Side-chain swaps in a nanobody against invertebrate-type lysozyme 3

The starting design was a nanobody (VHH) modelled against invertebrate-type lysozyme 3 from Caenorhabditis elegans. All structures and binding outcomes here were predicted by computation, not measured.

Target sequence: DCLHCICMRESGCKPIGCNMDVGSLSCGYYQIKLPYYEDCGQPTKKSGETTEAAWKRCANDLSCATTCVENYYNRYKSQCAGTGQGACEVMARNHNGGPQGCKHSGTLGYWNGIKSCCGCS

Starting nanobody: ELQLVESGGGLVQAGGSLTVSCAASGDTSNIYLMGWSRQAPGKERELVAEITRLGSIVYADTVKGRFTISRDNAKNTLYLQMNSLKPEDTAMYYCAAYQGTGKYLYSHWGQGTQVTVSG

The two are predicted to dock like this:
Amino acid sequence: DCLHCICMRESGCKPIGCNMDVGSLSCGYYQIKLPYYEDCGQPTKKSGETTEAAWKRCANDLSCATTCVENYYNRYKSQCAGTGQGACEVMARNHNGGPQGCKHSGTLGYWNGIKSCCGCS
Amino acid sequence: ELQLVESGGGLVQAGGSLTVSCAASGDTSNIYLMGWSRQAPGKERELVAEITRLGSIVYADTVKGRFTISRDNAKNTLYLQMNSLKPEDTAMYYCAAYQGTGKYLYSHWGQGTQVTVSG
Repeated sequence: DCLHCICMRESGCKPIGCNMDVGSLSCGYYQIKLPYYEDCGQPTKKSGETTEAAWKRCANDLSCATTCVENYYNRYKSQCAGTGQGACEVMARNHNGGPQGCKHSGTLGYWNGIKSCCGCS
Repeated sequence: ELQLVESGGGLVQAGGSLTVSCAASGDTSNIYLMGWSRQAPGKERELVAEITRLGSIVYADTVKGRFTISRDNAKNTLYLQMNSLKPEDTAMYYCAAYQGTGKYLYSHWGQGTQVTVSG
């Protein structure tokens, strides 16, 4: 499925902690960056907790991280209307390239890898 | 196109303080994340600190409590206040900015500013 293939592409679908990725930290199963976590609605964040702590915990919990990726997709998919792209293509390209990723040719290589993994659209 | 220019590097004695800054110009729209990284000779570039558009901050453990990242929205300028400097803080310090929240697009880097801590 689409989410599994993204998870595999990003980390081998493992809670790999945080690492330097293009000059900033990416964390966990889906290699989520801090502003991505903010955009996805900060799932499981507790009152009084720092956003940093919540992000790192969520990114390394498969259920929370998956919710974050789904929320991010839902938040920005309308910007991809009119492109004719299916849900997996939008999800993968925006995951890779941000809110307008589905319109940037630089995300096509990433998408082709996901498509090959799952045969999704 | 977004341009990033670092300044404020120099030579400072151990235990001293220094502020480096990074001025952003050109297309400064939608900068979701800015940060400082550093690279010492013979070492890999490492994250020092990052700050989101909403003000969330991460510090590397090696600088926590000594360094403060901040951002001036009116001037489009990023700062790193470095206190209690140690010789191991000696490095080229690079500013980075990201205009997307995805992984690979919109990464922009400055040319770096040298910080040298003696003693």

Residues are numbered sequentially along each chain, not by an antibody scheme. The binder's CDR2 lay against target L34, P35 and E38, with binder T52 and S56 hydrogen bonding to that glutamate. In CDR3, Y98 rested on the target's V22 to S24 stretch, T101 hydrogen bonded to target Y72, and K103 formed salt bridges with target E10 and D21. Each trial was built on and compared with the reference, meaning the best design so far.

Trial 1 swapped Y to D at position 98 and was computed to be strongly unfavorable. The tyrosine had covered target V22, G23 and S24 and hydrogen bonded to the backbone there, whereas aspartate found no lasting partner. The binder shifted, and its K103 lost both salt bridges. A short, charged side chain was probably a poor substitute for a ring lying against backbone.

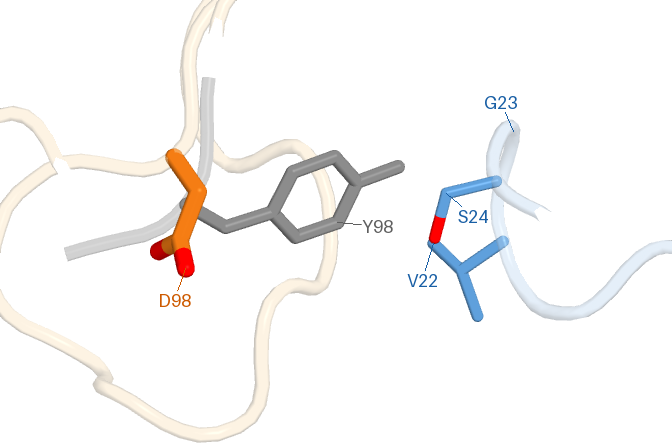
Y to D at position 98 near target V22, G23 and S24, with the old side chain gray, the new one orange and target residues blue. Throughout, dashed lines are the polar contacts of just the one model drawn; the discussion ignores those that don't recur across predictions.

Trial 2 paired Y to F at position 98 with T to S at position 101. The pair was computed to be favorable and became the reference. Binder F98 stayed against target G23 without the tyrosine's hydrogen bonds. Binder S101 kept the contacts with target P35 and Y72 and added a hydrogen bond to D39, while binder K103 gained a backbone bond to target H95. Neither swap could be credited alone.

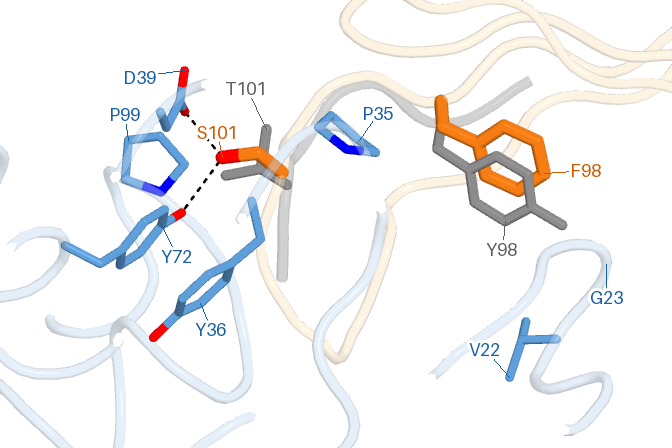
T to S at position 101 and Y to F at position 98, with target G23, P35, D39 and Y72.

Trial 3 combined L to Y at position 54, G to T at position 102 and Y to H at position 104, and was computed to be very unfavorable. The original residues had touched target E38, Y72 and N96, respectively. The variant could not be placed reliably, so no new contacts explained the loss. Replacing glycine may have restricted the shape of CDR3.

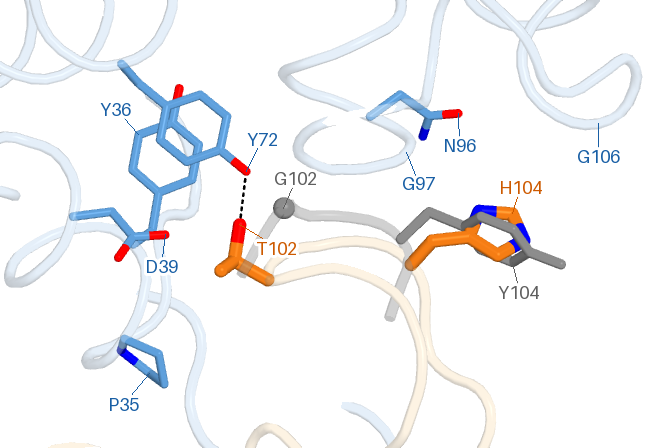
G to T at position 102 and Y to H at position 104, with target Y72, N96 and G97.

In trial 4, E to H at position 50 was computed to be unfavorable. This CDR2 glutamate had only grazed the target. Histidine reached target S24 and hydrogen bonded to the G23 backbone, but the binder moved and its S101 lost target P35, D39 and Y72. The local gain apparently cost more useful contacts elsewhere.

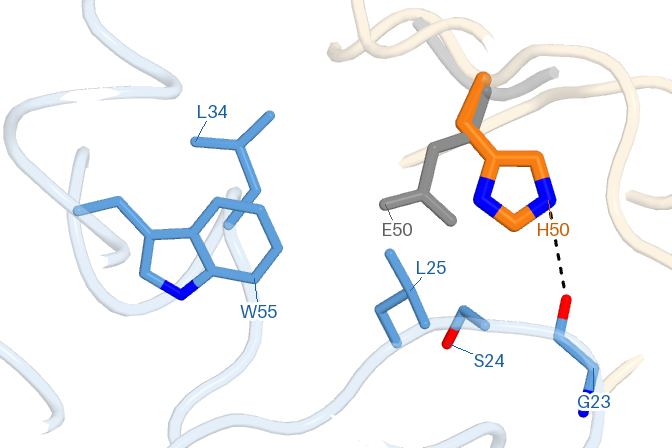
E to H at position 50, with target G23, S24, L25, L34 and W55.

Trial 5 made three swaps: L to S at position 54, S to Y at position 101 and K to G at position 103. The set was computed to be strongly unfavorable. Binder S54 hydrogen bonded to target E38. Binder Y101 spread across target P35, Y36, Y72, G98 and P99, keeping the hydrogen bond to D39 but not to Y72. Glycine gave up the salt bridge to target D21, and binder Y104 lost its backbone bond to target N96. The bulky ring may have displaced the loop.

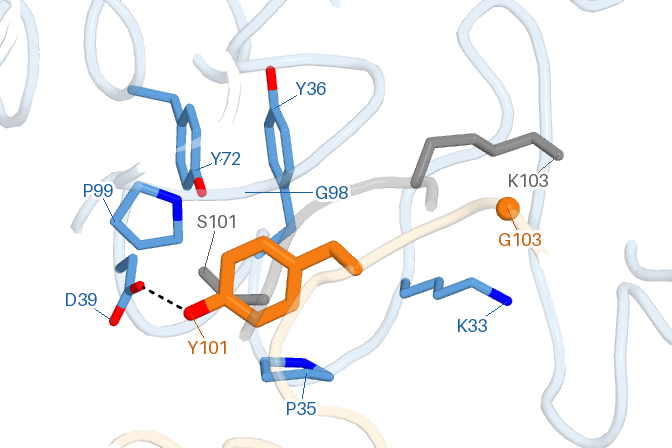
S to Y at position 101 and K to G at position 103, with target P35, Y36, D39 and Y72.

Trial 6, Y to A at position 32 with S to W at position 101, was computed to be unfavorable. In CDR1, alanine still touched target P35. Tryptophan met target G98 and P99 instead of bonding to D39 and Y72, suggesting that it did not fit the serine's polar niche. Framework contacts with target L25 and G23 also disappeared.

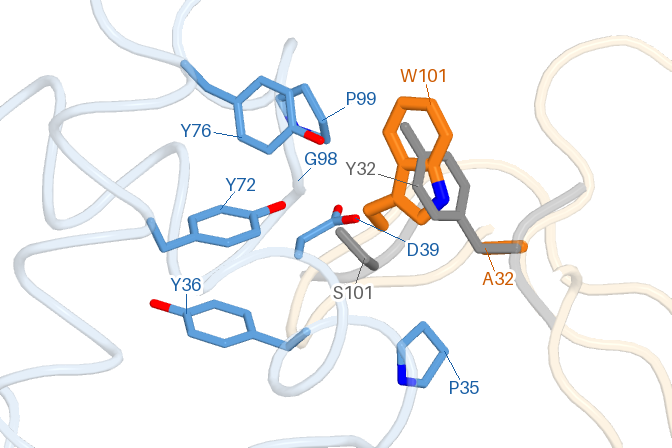
S to W at position 101 and Y to A at position 32, with target P35, D39, Y72 and P99.

The single swap in trial 7, F to L at position 98, was computed to be highly unfavorable. Leucine touched target K33 instead of G23, and binder S56 lost target L34. Hydrophobicity alone seemed insufficient here: glycine leaves its backbone exposed, and a flat ring can cover that surface better than a branched chain.

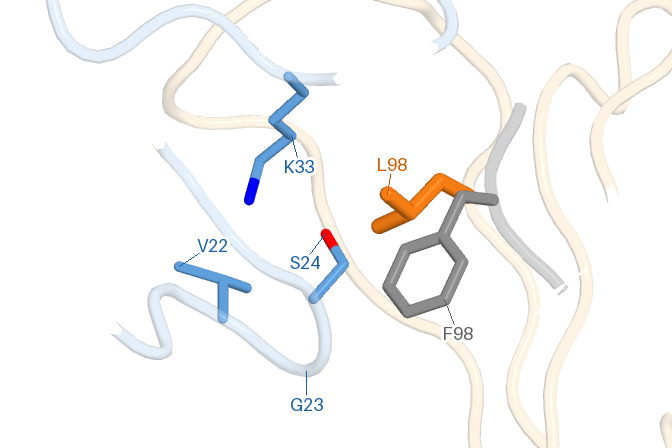
F to L at position 98, with target V22, G23, S24 and K33.

Trial 8 joined Y to R at position 32 with T to V at position 52 and was computed to be strongly unfavorable. Both original residues had leaned on target P35, and the threonine had hydrogen bonded to target E38. Valine has a similar shape but no hydroxyl to make that bond. With no dependable placement of the binder, the cause remained uncertain.

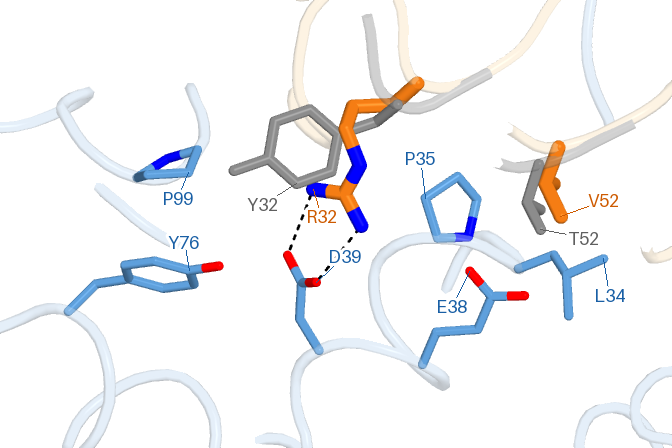
T to V at position 52 and Y to R at position 32, with target L34, P35 and E38.

Trial 9 introduced F to Y at position 98, K to R at position 103 and Y to E at position 106. It was computed to be about neutral, and the reference stood. Tyrosine regained hydrogen bonds to the backbone of target V22 and G23, and arginine bridged to target E10 as well as D21. Binder position 106 had no stable contact either way. The extra polar bonds brought no net predicted gain.

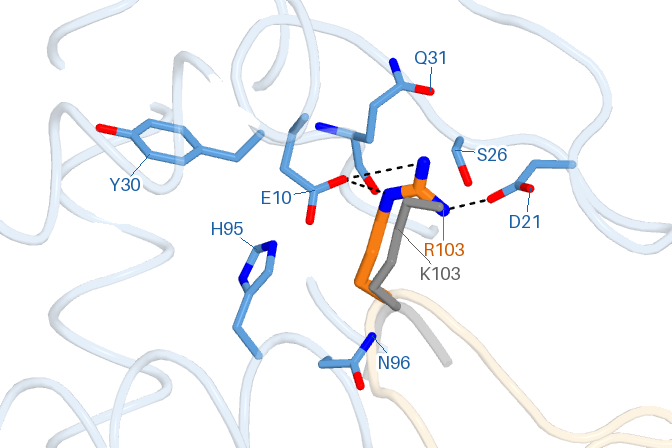
K to R at position 103, with target E10, D21, Q31 and H95.

In trial 10, K to G at position 103 was computed to be roughly neutral and was not kept. Glycine lost the salt bridge to target D21 and the packing against E10 and Q31, yet made backbone hydrogen bonds to H95 and N96. Backbone pairing may therefore have mattered more than the lysine side chain. This swap alone did not account for trial 5.

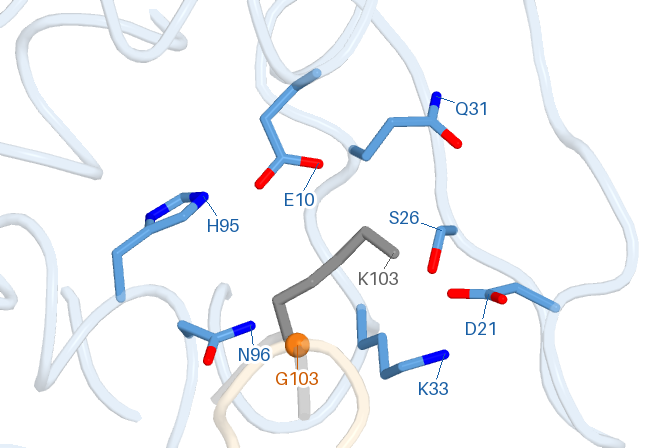
K to G at position 103, with target E10, D21, H95 and N96.

Trial 11 swapped F to I at position 98, which was computed to be very unfavorable. The ring that had rested on target G23 was gone, and no trustworthy pose emerged. As with leucine, a branched aliphatic chain seemed unable to replace an aromatic face.

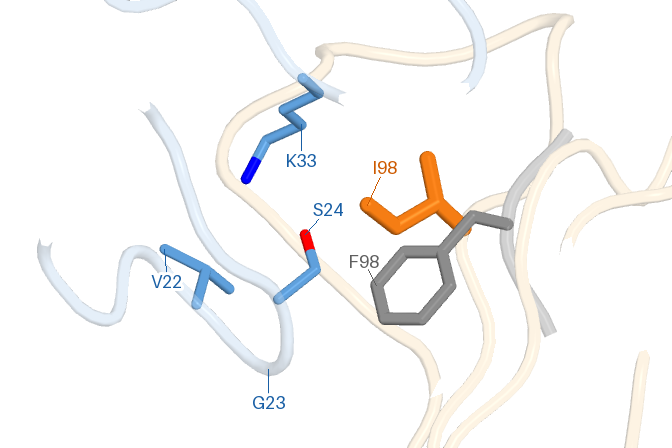
F to I at position 98, with target V22, G23, S24 and K33.

Together, F to D at position 98 and K to R at position 103 were computed to be unfavorable in trial 12. Aspartate let go of target G23, and the binder settled differently. Arginine lay against target G97 with no salt bridge, while binder S101 lost target P35, D39 and Y72. The resemblance to trial 1 pointed to aspartate as the likelier cause.

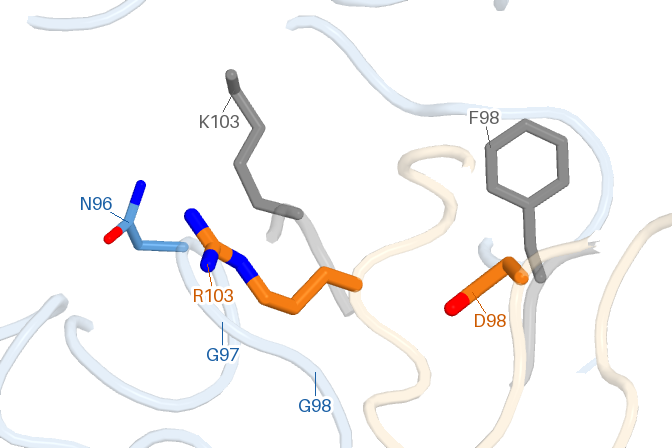
K to R at position 103 and F to D at position 98, with target N96, G97 and G98 and the old binder laid onto the new pose.

Trial 13 combined K to R at position 103, L to P at position 105 and S to A at position 107. It was computed to be favorable, and all three swaps entered the reference. Arginine bridged target E10 and D21 and made backbone bonds to H95 and N96, despite the nearby positive charge of target K33. Proline kept leucine's contact with that lysine, and alanine brushed target V22. Proline may have stiffened CDR3 in a useful shape, though its effect was not isolated.

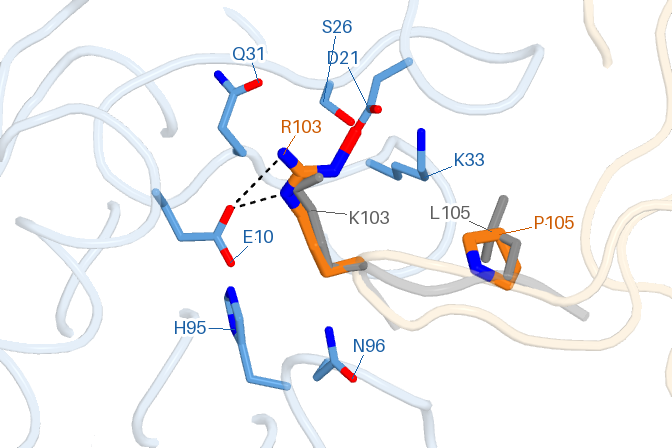
K to R at position 103 and L to P at position 105, with target E10, D21, K33 and N96.

Trial 14 brought L to S at position 54, F to L at position 98 and R to G at position 103, a set computed to be unfavorable. Serine traded packing for a hydrogen bond to target E38, leucine again left target G23 for K33, and glycine kept the backbone bonds but neither salt bridge. Given trial 7, losing the ring probably contributed.

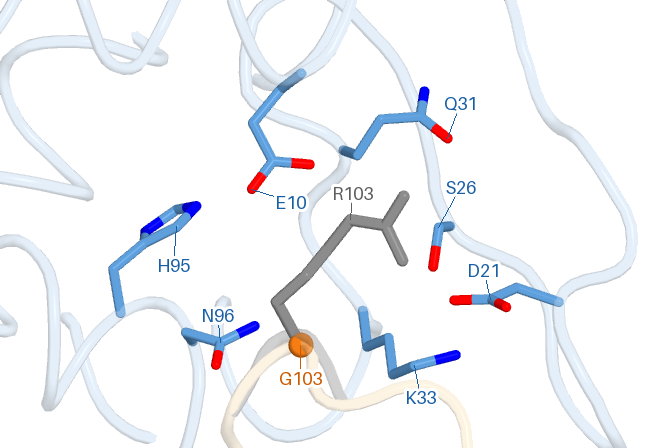
R to G at position 103, with target E10, D21, H95 and N96.

In trial 15, E to D at position 50 with S to V at position 101 was computed to be strongly unfavorable. Aspartate, like glutamate, only skimmed the target. Valine nestled against target P35, Y36 and Y72 but lacked the hydroxyl that had bonded to D39 and Y72. Binder R103 also lost its bridge to target E10. Added packing seemingly could not replace these polar contacts, although either swap might have been responsible.

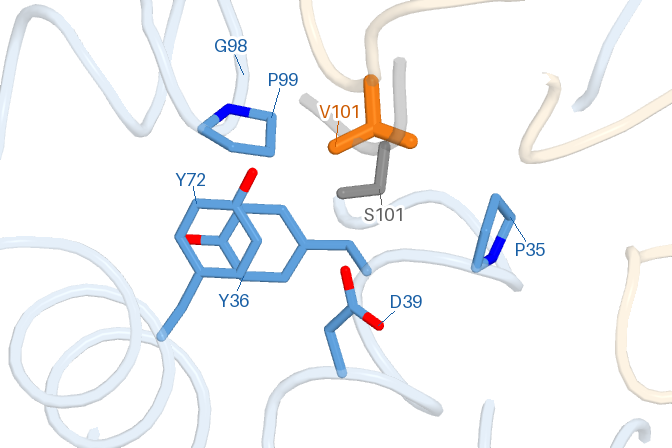
S to V at position 101, with target P35, Y36, D39 and Y72.

Trial 16 paired S to F at position 101 with R to A at position 103 and was computed to be unfavorable. Phenylalanine lay against target Q100, away from the serine's partners. Alanine retained neither the salt bridges nor the backbone bonds to target H95 and N96. Losing both polar anchors of CDR3 plausibly explained the result.

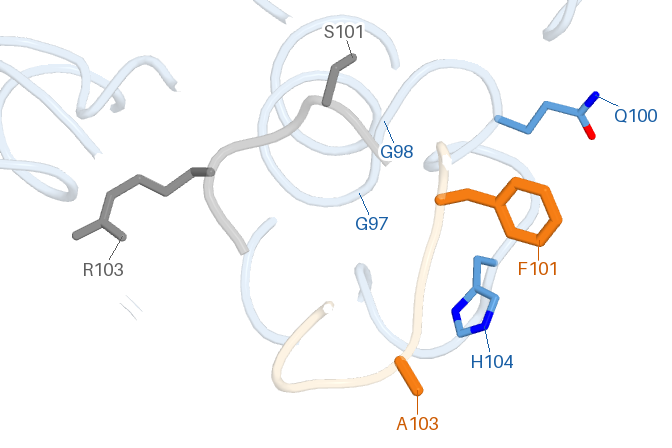
R to A at position 103 and S to F at position 101, with target Q100 and H104 and the old binder laid onto the new pose.

For trial 17, Y to R at position 106 was computed to be slightly favorable and was carried forward. Neither side chain held a consistent contact with the target, and binder R53 lost a salt bridge to target D39. The contacts did not explain this small gain.

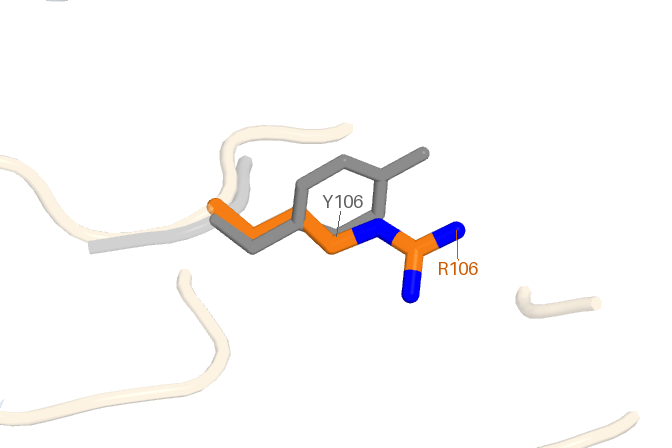
Y to R at position 106, with no target residue close enough to be drawn.

Trial 18, A to S at position 107, was computed to be essentially neutral, leaving the reference unchanged. The faint contact with target V22 vanished, while binder R53 regained its bridge to target D39 and binder V58 met target W55. Neither the alanine nor that bridge appeared decisive.

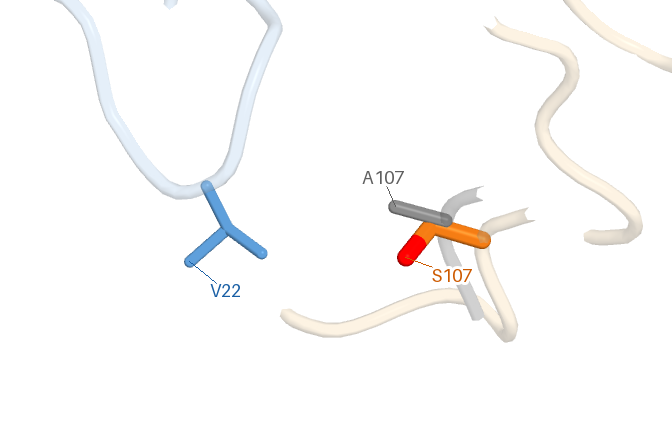
A to S at position 107, with target V22.

The best design overall came from trial 17. It was computed to be far more favorable than the start, with a confidently predicted interface. Its changes all lay in CDR3: F98, S101, R103, P105, R106 and A107.

Final nanobody: ELQLVESGGGLVQAGGSLTVSCAASGDTSNIYLMGWSRQAPGKERELVAEITRLGSIVYADTVKGRFTISRDNAKNTLYLQMNSLKPEDTAMYYCAAFQGSGRYPRAHWGQGTQVTVSG

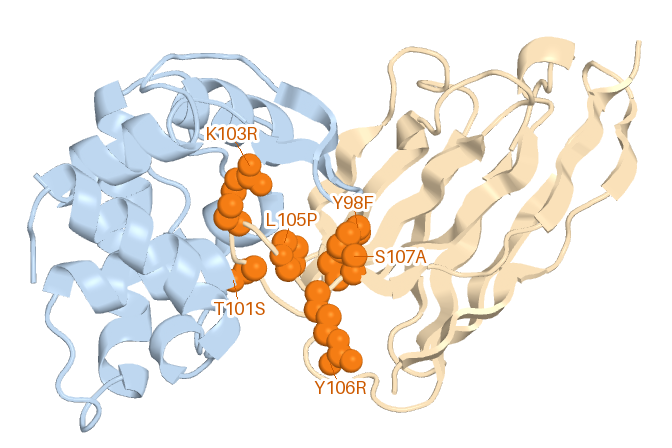
The whole final complex, with the target pale blue, the binder pale orange and side chains that differ from the start as orange spheres.

Against this target, the predictions favored an aromatic ring, F or Y, at binder position 98 over target G23. They favored a small hydroxyl side chain at binder position 101, where serine reached target D39 and Y72. At binder positions 103 and 104, they favored backbone pairing with target H95 and N96. Binder R103 suited the acidic target E10 and D21 and improved the design alongside P105 and A107, although glycine had matched lysine at 103. The best design also retained binder T52, L54 and S56 around target E38, and Y32 and L33 on target P35.

The predictions disfavored aspartate or branched aliphatic residues at binder position 98 and histidine at 50. Bulky or nonpolar residues at 101 also looked worth avoiding, though they were only tested alongside other swaps. New contacts generally did not pay when they came at the expense of the ring on target G23 or the hydrogen bonds to target D39 and Y72.